# Shaping a minibinder against a Gordonia peptidase M41 domain protein

The starting design is a 74-residue minibinder that lays two helices against its target, a peptidase M41 domain-containing protein from Gordonia. All structures and binding effects here are computed, not measured.

Target: MTTTHTVDRAQLAVAVHEAAHAVAGFVHGREIERVRLIDGDPEHAGACEFGHHPGGVPPVAVYAGTAAELRFSLGRRPTAHDVSARLAVHRDDRAMVASAGPYDLDHARGLVDRTWPAICELAAQLYGFAEVGPGDVLRALRVPSGARADACLADLRAGRRELAAREAHRMS

Starting design: MKEEKVKFEYENEDGNITIQELIKPKPSLADIHRFFTSSLGAAGFSSETIREIFGPVAEKLFELYYEKNNKEKK

The two are predicted to dock like this:
Amino acid sequence: MTTTHTVDRAQLAVAVHEAAHAVAGFVHGREIERVRLIDGDPEHAGACEFGHHPGGVPPVAVYAGTAAELRFSLGRRPTAHDVSARLAVHRDDRAMVASAGPYDLDHARGLVDRTWPAICELAAQLYGFAEVGPGDVLRALRVPSGARADACLADLRAGRRELAAREAHRMS
Amino acid sequence: MKEEKVKFEYENEDGNITIQELIKPKPSLADIHRFFTSSLGAAGFSSETIREIFGPVAEKLFELYYEKNNKEKK
């Protein structure tokens, strides 16, 4: 019997990658315009679109995409070497972190760990709908409305906050 | 390679008809889910309502495929 559903590992990996870009960028002060899966484009399987920012895309957000995708692929937390080696073969991503320091990579790996439930939740919505927006990122991160939002994001950046796994994500 | 077809058709109270087709060989359940929810949006249903109702379905699709991708985790 053929399976009743088809697994698309490439699309799953892209969804995790782009969700991590969005989470890390948002935590580091970027506005999310939208996040998409792109069908039929071999060069661009997904995109995370940020609003304009004079600092551009933070290196931590670039690293987070690769780190999260590797965690998905490996089934374990990637080492700094795993992430660096993967970036060495991806010229565009490598160029985007050319001015990054060594702590940006370690910071991104830690942030992916602390926000993994949000990354998975956002990736699931991205995989299911092919597009998510800023509201979806806020919900996945459990960012409170109003005045406490900035403090919540600062705690995530500083490592003072870690998101709890939801029941479904812990059943493995 | 044989293509399969999924069609969506909706006529609203004003008589406006929305017709969408997905034509693809061996579409996944995720392909169909995206097509259906996108078609509901094109037909005028609010994205908030679509996400509230179909968000849990998207979570389940991800869980099923994530678990298959990581079979070693028993």
């Amino acid at each position: 019997m053929t399976t009743t559903h088809t697994v698309d590992r490439a699309q799953l990996a892209v969804a995790v990658h782009e969700a991590a870009h969005a989470v890390a960028g948002f935590v580091h002060g970027r506005e999310i315009e939208r996040v998409r899966l792109i069908d039929g484009d071999p060069e661009h399987a997904g995109a995370c679109e940020f609003g304009h920012h004079p600092g551009g895309v933070p290196p931590v957000a670039v690293y987070a995409g690769t780190a999260a995708e590797l965690r998905f692929s490996l089934g374990r937390r990637p080492t700094a070497h795993d992430v660096s080696a993967r970036l060495a073969v991806h010229r565009d991503d490598r160029a985007m972190v050319a001015s990054a320091g060594p702590y940006d990579l370690d910071h991104a790996r830690g942030l992916v760990d602390r926000t993994w439930p949000a990354i998975c939740e956002l990736a699931a919505q991205l995989y299911g709908f092919a597009e998510v927006g800023p509201g979806d990122v806020l919900r996945a991160l459990r960012v409170p409305s109003g005045a406490r939002a900035d403090a919540c994001l600062a705690d995530l950046r500083a490592g003072r906050r870690e998101l709890a796994a939801r029941e479904a994500h812990r059943m493995s | 390679m044989k293509e399969e077809k999924v069609k969506f058709e909706y006529e609203n109270e004003d008589g406006n008809i929305t017709i969408q087709e997905l034509i693809k060989p061996k579409p996944s359940l995720a392909d169909i889910h995206r097509f259906f929810t996108s078609s509901l949006g094109a037909a005028g249903f609010s994205s908030e309502t679509i996400r509230e109702i179909f968000g849990p379905v998207a979570e389940k699709l991800f869980e099923l495929y994530y678990e298959k991708n990581n079979k070693e985790k028993k």

The binder's His33, Arg34, Thr37, Arg51 and Phe54 gather around the target's loop residue Phe129. Further along the binder's second helix, Phe62 rests against target Leu12, Val16, Ala123 and Ala124, and the binder's Tyr65, Tyr66 and Asn69 extend the interface toward target Val7, Phe72 and Arg9. This is the first working design, the one each variant is built from and compared with until a better one replaces it.

1. The predicted outcome for alanine in place of Gly55, in the binder's second helix, is a wash. The backbone hydrogen bond to target Gln125 survives the added methyl group, although the binder's Glu59 loses its own bond to that residue. Glycine stays.

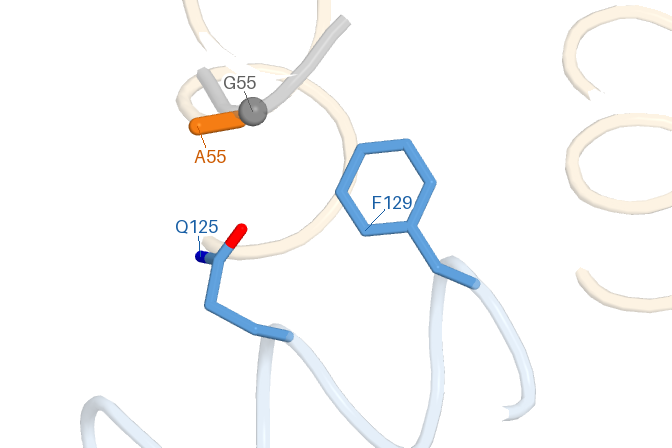
Alanine in place of Gly55 near target Gln125 and Phe129, with the old side chain gray, the new one orange and target residues blue. Throughout, dashed lines are the polar contacts of just the one model drawn; only those that persist from model to model count as bonds in the text.

2. Carrying phenylalanine in place of Tyr66, the binder is expected to hold the target about as well as the working design does. The second-helix ring still meets target Phe72 and now also touches Trp116 and Ser172. The hydroxyl seems dispensable, but removing it earns nothing, so tyrosine remains.

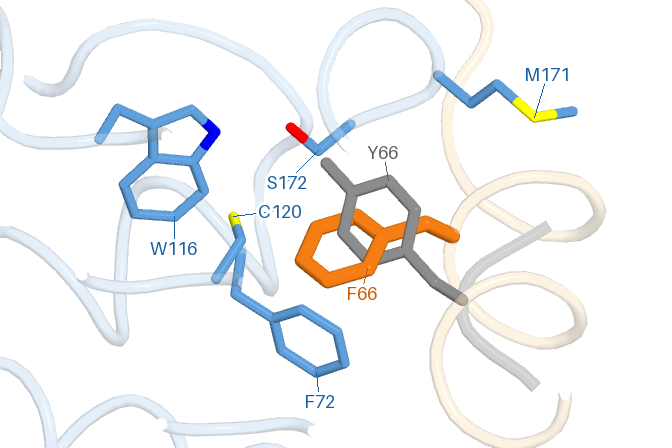
Phenylalanine in place of Tyr66, with target Phe72, Trp116 and Ser172.

3. The variant with threonine in place of Lys26, histidine in place of Phe62 and threonine in place of Lys73 is predicted to bind far worse. It has no reliable modelled position and is dropped. Both lysines sit in loops without lasting target contact, whereas Phe62 covers a hydrophobic patch. The more polar histidine is the natural suspect, though it is not tested alone.

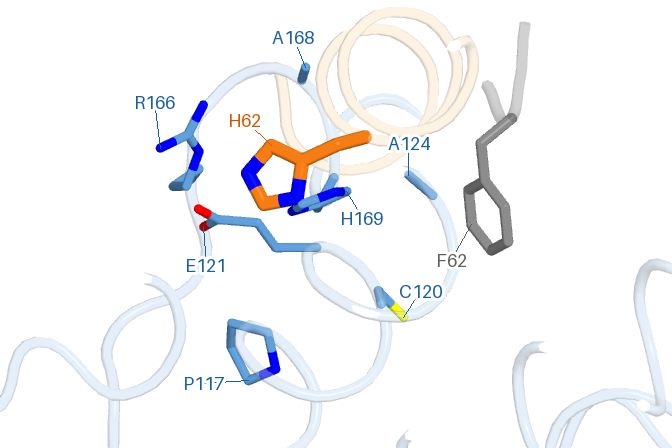
Histidine in place of Phe62, laid onto the earlier design's pose, with target Cys120, Glu121 and Ala124.

4. Predicted binding with aspartate in place of Arg34 is far worse than that of the working design. From the first helix, arginine hydrogen-bonds to target Gln11 and the Tyr127 backbone while lying against Phe129 and Ala130. A short, negative side chain probably cannot do either job. The docking becomes uncertain, and arginine is kept.

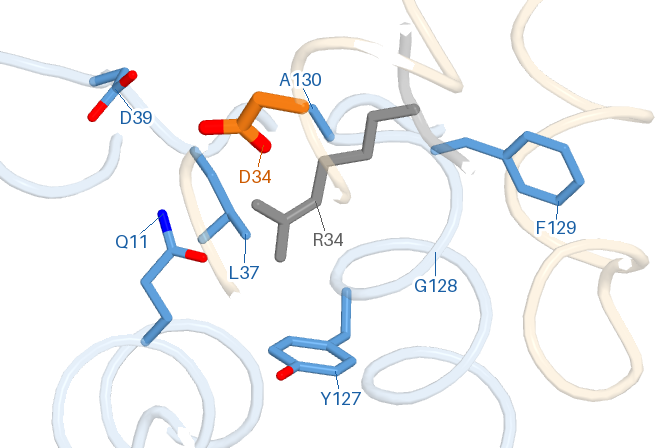
Aspartate in place of Arg34, laid onto the earlier design's pose, with target Gln11, Tyr127 and Phe129.

5. Tryptophan in place of Phe54 makes the modelled interaction weaker. The original second-helix ring sits against target Phe129, and the variant cannot be placed with confidence. The larger indole may not fit among the other binder residues crowding that spot. Phenylalanine stays.

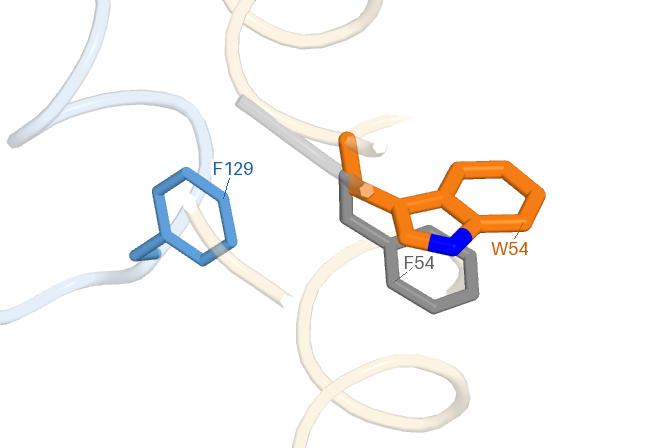
Tryptophan in place of Phe54, with target Phe129.

6. Leucine in place of Glu63 comes out as affinity-enhancing in the prediction. The second-helix glutamate only grazes target Ala168, while leucine settles against His169. The binder's Glu59 loses its hydrogen bond to target Gln125, evidently an affordable loss. Better packing or the removal of a poorly used charge could explain the gain, and this variant becomes the working design.

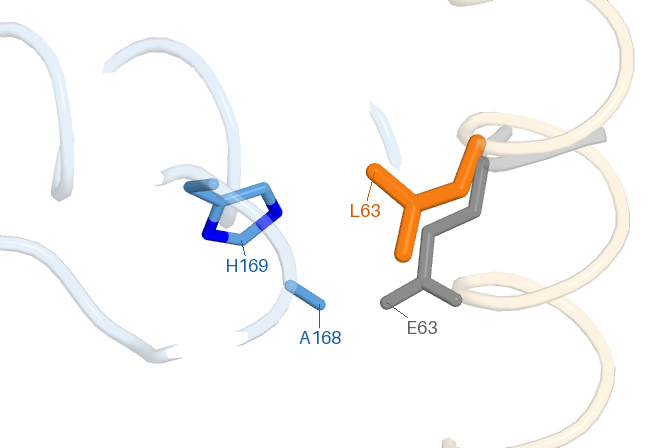
Leucine in place of Glu63, with target Ala168 and His169.

7. For tyrosine in place of Leu61, the computed result is a large loss. This second-helix leucine makes only glancing contact with target Tyr127, which does little to explain why the variant finds no convincing pose. A bulky, rigid ring may disturb the local fit or the binder's own packing. The mutation is discarded.

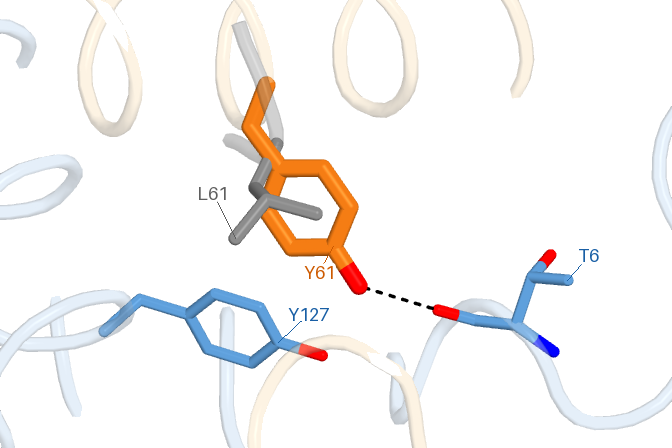
Tyrosine in place of Leu61, with target Thr6 and Tyr127.

8. With methionine in place of Leu61, the modelled interaction roughly matches that of the working design. A light touch on target Tyr127 gives way to one on Gly128, and the binder's Tyr66 picks up target Met171. The position appears to accept a flexible hydrophobic chain more readily than a ring. Leucine is retained.

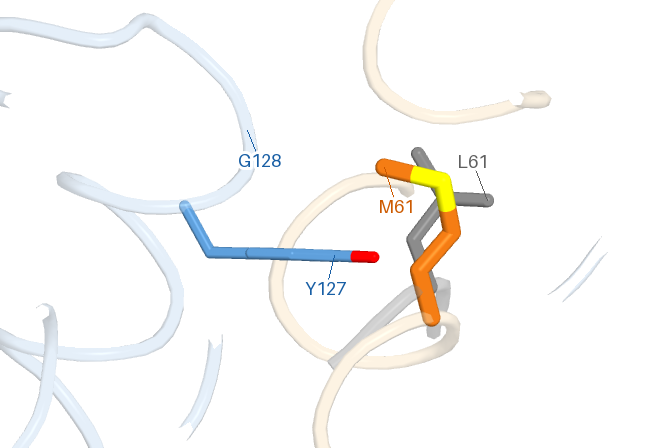
Methionine in place of Leu61, with target Tyr127 and Gly128.

9. The variant with aspartate in place of Tyr65 is predicted to bind far better. Tyrosine lies against target Val7, Leu12 and Tyr127; aspartate keeps those contacts and adds hydrogen bonds to His5 and Tyr127. Along the same helix, the binder's Lys68 bonds to the target's His5 backbone, Leu61 closes on Tyr127 and Tyr66 meets Met171, though Asn69 loses a bond to the target's Phe72 backbone. A compact hydrogen-bond acceptor seems to secure the target's N-terminal segment better than the ring does. This is the new working design.

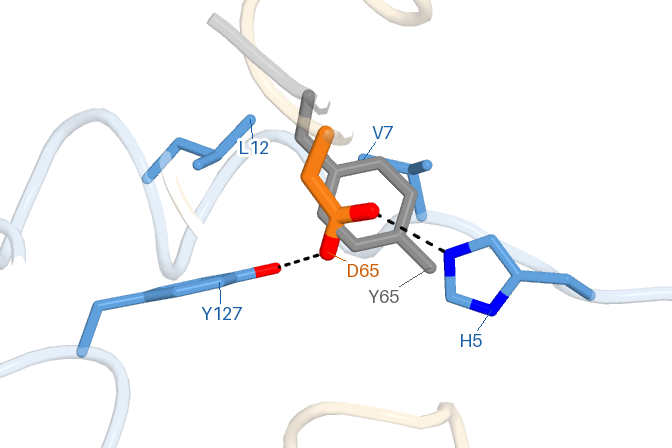
Aspartate in place of Tyr65, with target His5, Val7, Leu12 and Tyr127.

10. Computed binding with glutamate in place of Tyr66 is on par with the working design. Glutamate still touches target Phe72 but gives up tyrosine's packing and backbone hydrogen bond with Met171. The binder's Phe62 gains target Phe72, while its Leu63 loses Met171. Position 66 apparently does not need a ring, but tyrosine stays.

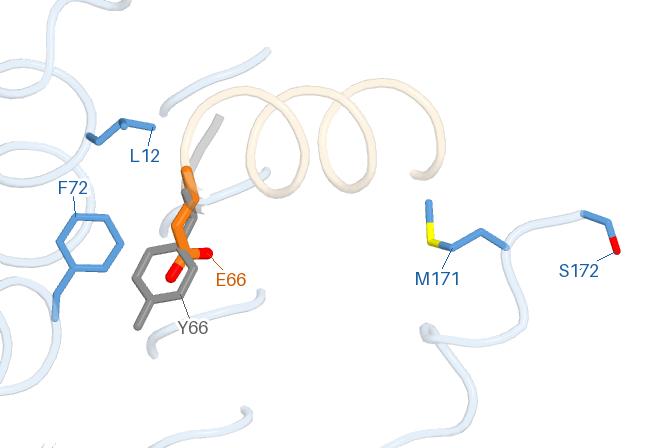
Glutamate in place of Tyr66, with target Phe72 and Met171.

11. Glutamine in place of Leu29 makes the predicted interaction much weaker. The first-helix leucine leans on target His5, a partner of the binder's Asp65, and the variant has no dependable pose. A polar amide may spoil that nonpolar contact or loosen the binder's fold. Leucine is kept.

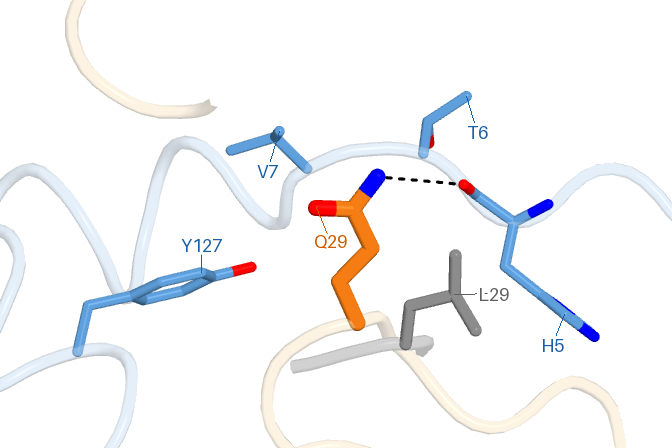
Glutamine in place of Leu29, with target His5, Val7 and Tyr127.

12. Tryptophan in place of Thr37, threonine in place of Phe62 and glutamine in place of Asn69 together are predicted to be strongly affinity-reducing. No trustworthy pose emerges, and none is adopted. Tryptophan adds bulk beside target Phe129, threonine removes the ring covering the Leu12 patch, and glutamine lengthens a side chain bonded to Arg9. Any of these could contribute.

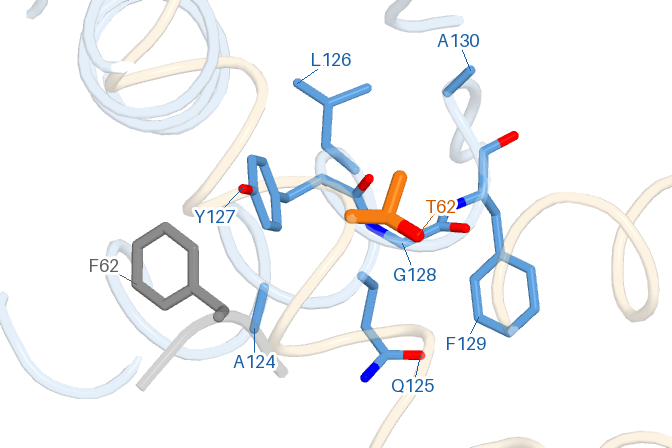
Threonine in place of Phe62, laid onto the earlier design's pose, with target Ala124, Tyr127 and Phe129.

13. The expected outcome for histidine in place of Arg34 is a large loss. As with aspartate, the binder's placement becomes unclear. Histidine can donate hydrogen bonds, but probably lacks the reach to link target Gln11 and the Tyr127 backbone, and it is usually uncharged. Arginine remains.

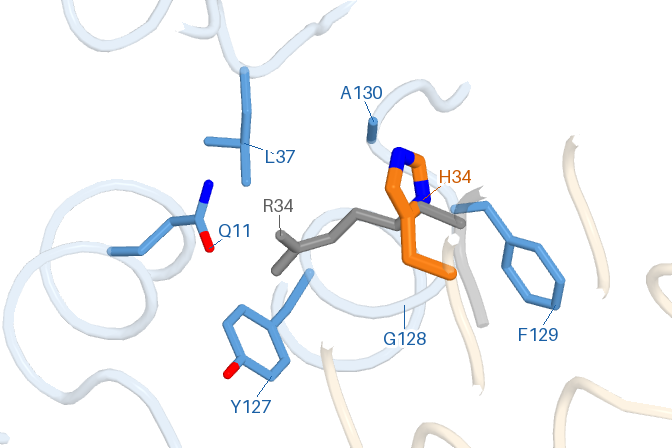
Histidine in place of Arg34, with target Gln11, Tyr127 and Phe129.

14. Carrying glutamine in place of Glu59, alanine in place of Asn69 and tyrosine in place of Asn70, all in the second helix, the binder forms a stronger predicted interaction. Glu59 touches target Ala168, whereas neutral Gln59 hydrogen-bonds to His169 and the backbone of Glu121, an acidic residue that could repel glutamate. Ala69 holds target Arg9 through its backbone, replacing asparagine's bond. Tyr70 reaches target Arg9, Phe72 and Ser73 from a previously idle position. The binder's Phe62 gains target Phe72, while Ala58 and Leu63 shed contacts. The credit cannot be divided, and all three mutations enter the working design.

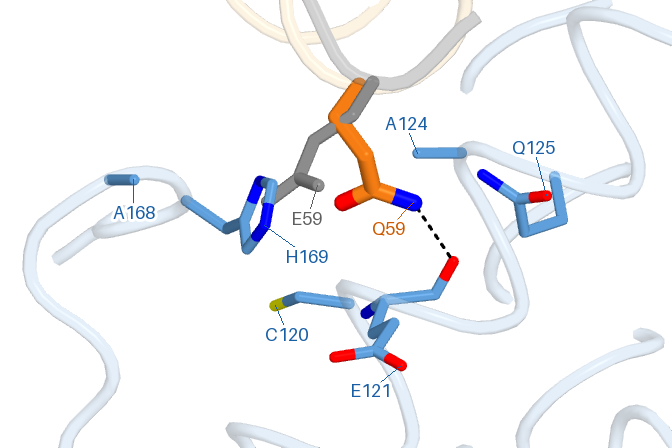
Glutamine in place of Glu59, with target Glu121, Ala168 and His169.

15. The variant with arginine in place of Leu63 is expected to bind about as well. Leucine by now only brushes target Ala168, Arg170 and Met171, and arginine lies against Met171. The earlier gain here may therefore owe more to losing glutamate than to leucine itself, though the surroundings have since changed. Leucine stays.

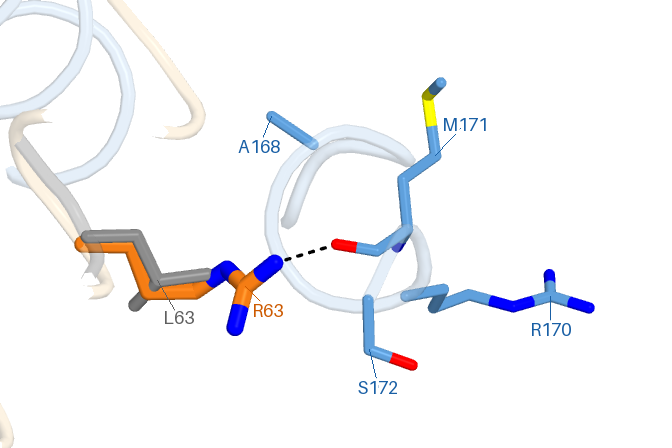
Arginine in place of Leu63, with target Ala168, Arg170 and Met171.

16. With threonine in place of Ser38, lysine in place of Gln59 and threonine in place of Tyr66, predicted binding is worse than that of the working design. Position 38, in the first helix, makes no lasting target contact either way, and Thr66 keeps target Phe72 and Met171. Lys59 loses glutamine's hydrogen bonds and only skims target Glu121, despite their opposite charges. The binder's Phe62 and Tyr70 both slip off target Phe72. Its Lys24 gains a salt bridge to target Asp39, but its Asp31 also comes near that like charge. The lost bonds and packing plausibly matter, but no mutation is isolated, and the set is dropped.

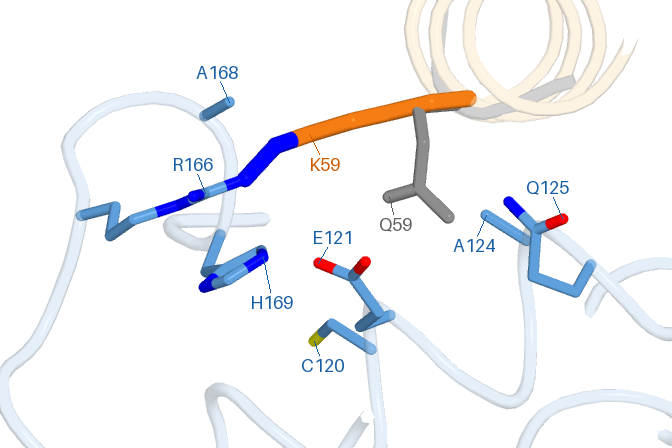
Lysine in place of Gln59, with target Glu121, Ala124 and His169.

The best design overall comes from variant 14 and carries Gln59, Leu63, Asp65, Ala69 and Tyr70. It is predicted to bind far better than the starting design, with a confidently modelled interface.

Final design: MKEEKVKFEYENEDGNITIQELIKPKPSLADIHRFFTSSLGAAGFSSETIREIFGPVAQKLFLLDYEKAYKEKK

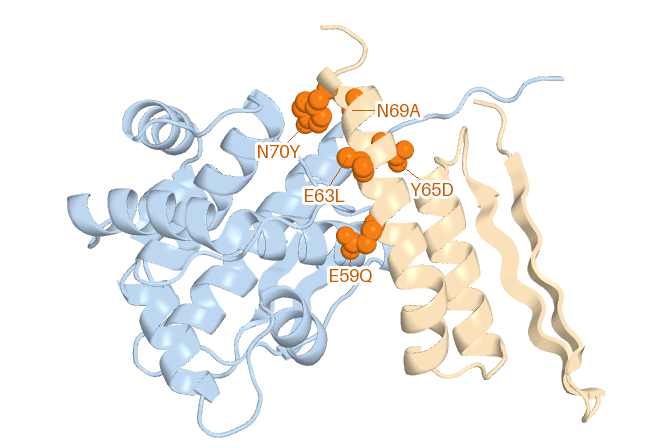
The final complex, with the target pale blue, the binder pale orange and side chains that differ from the start as orange spheres.

So what does this target want? Around its Phe129 loop, the predictions favor a binder with long, hydrogen-bonding Arg34 and a ring the size of Phe54, alongside His33, Thr37 and Arg51. Near its His5 and Tyr127, they favor a small acceptor at binder position 65, where aspartate gives the largest predicted gain, with leucine at 29 and a non-aromatic hydrophobic residue at 61.

The binder's Phe62 looks worth preserving over the target's Leu12 patch, although it is only ever changed in combination. Gln59, Ala69 and Tyr70 are favored as a set, engaging target Glu121, His169, Arg9 and Phe72. Binder positions 55, 63 and 66 allow some latitude.

The predictions argue against shorter side chains at binder position 34, tryptophan at 54, tyrosine at 61, polar glutamine at 29 and, more mildly, glutamate at 63.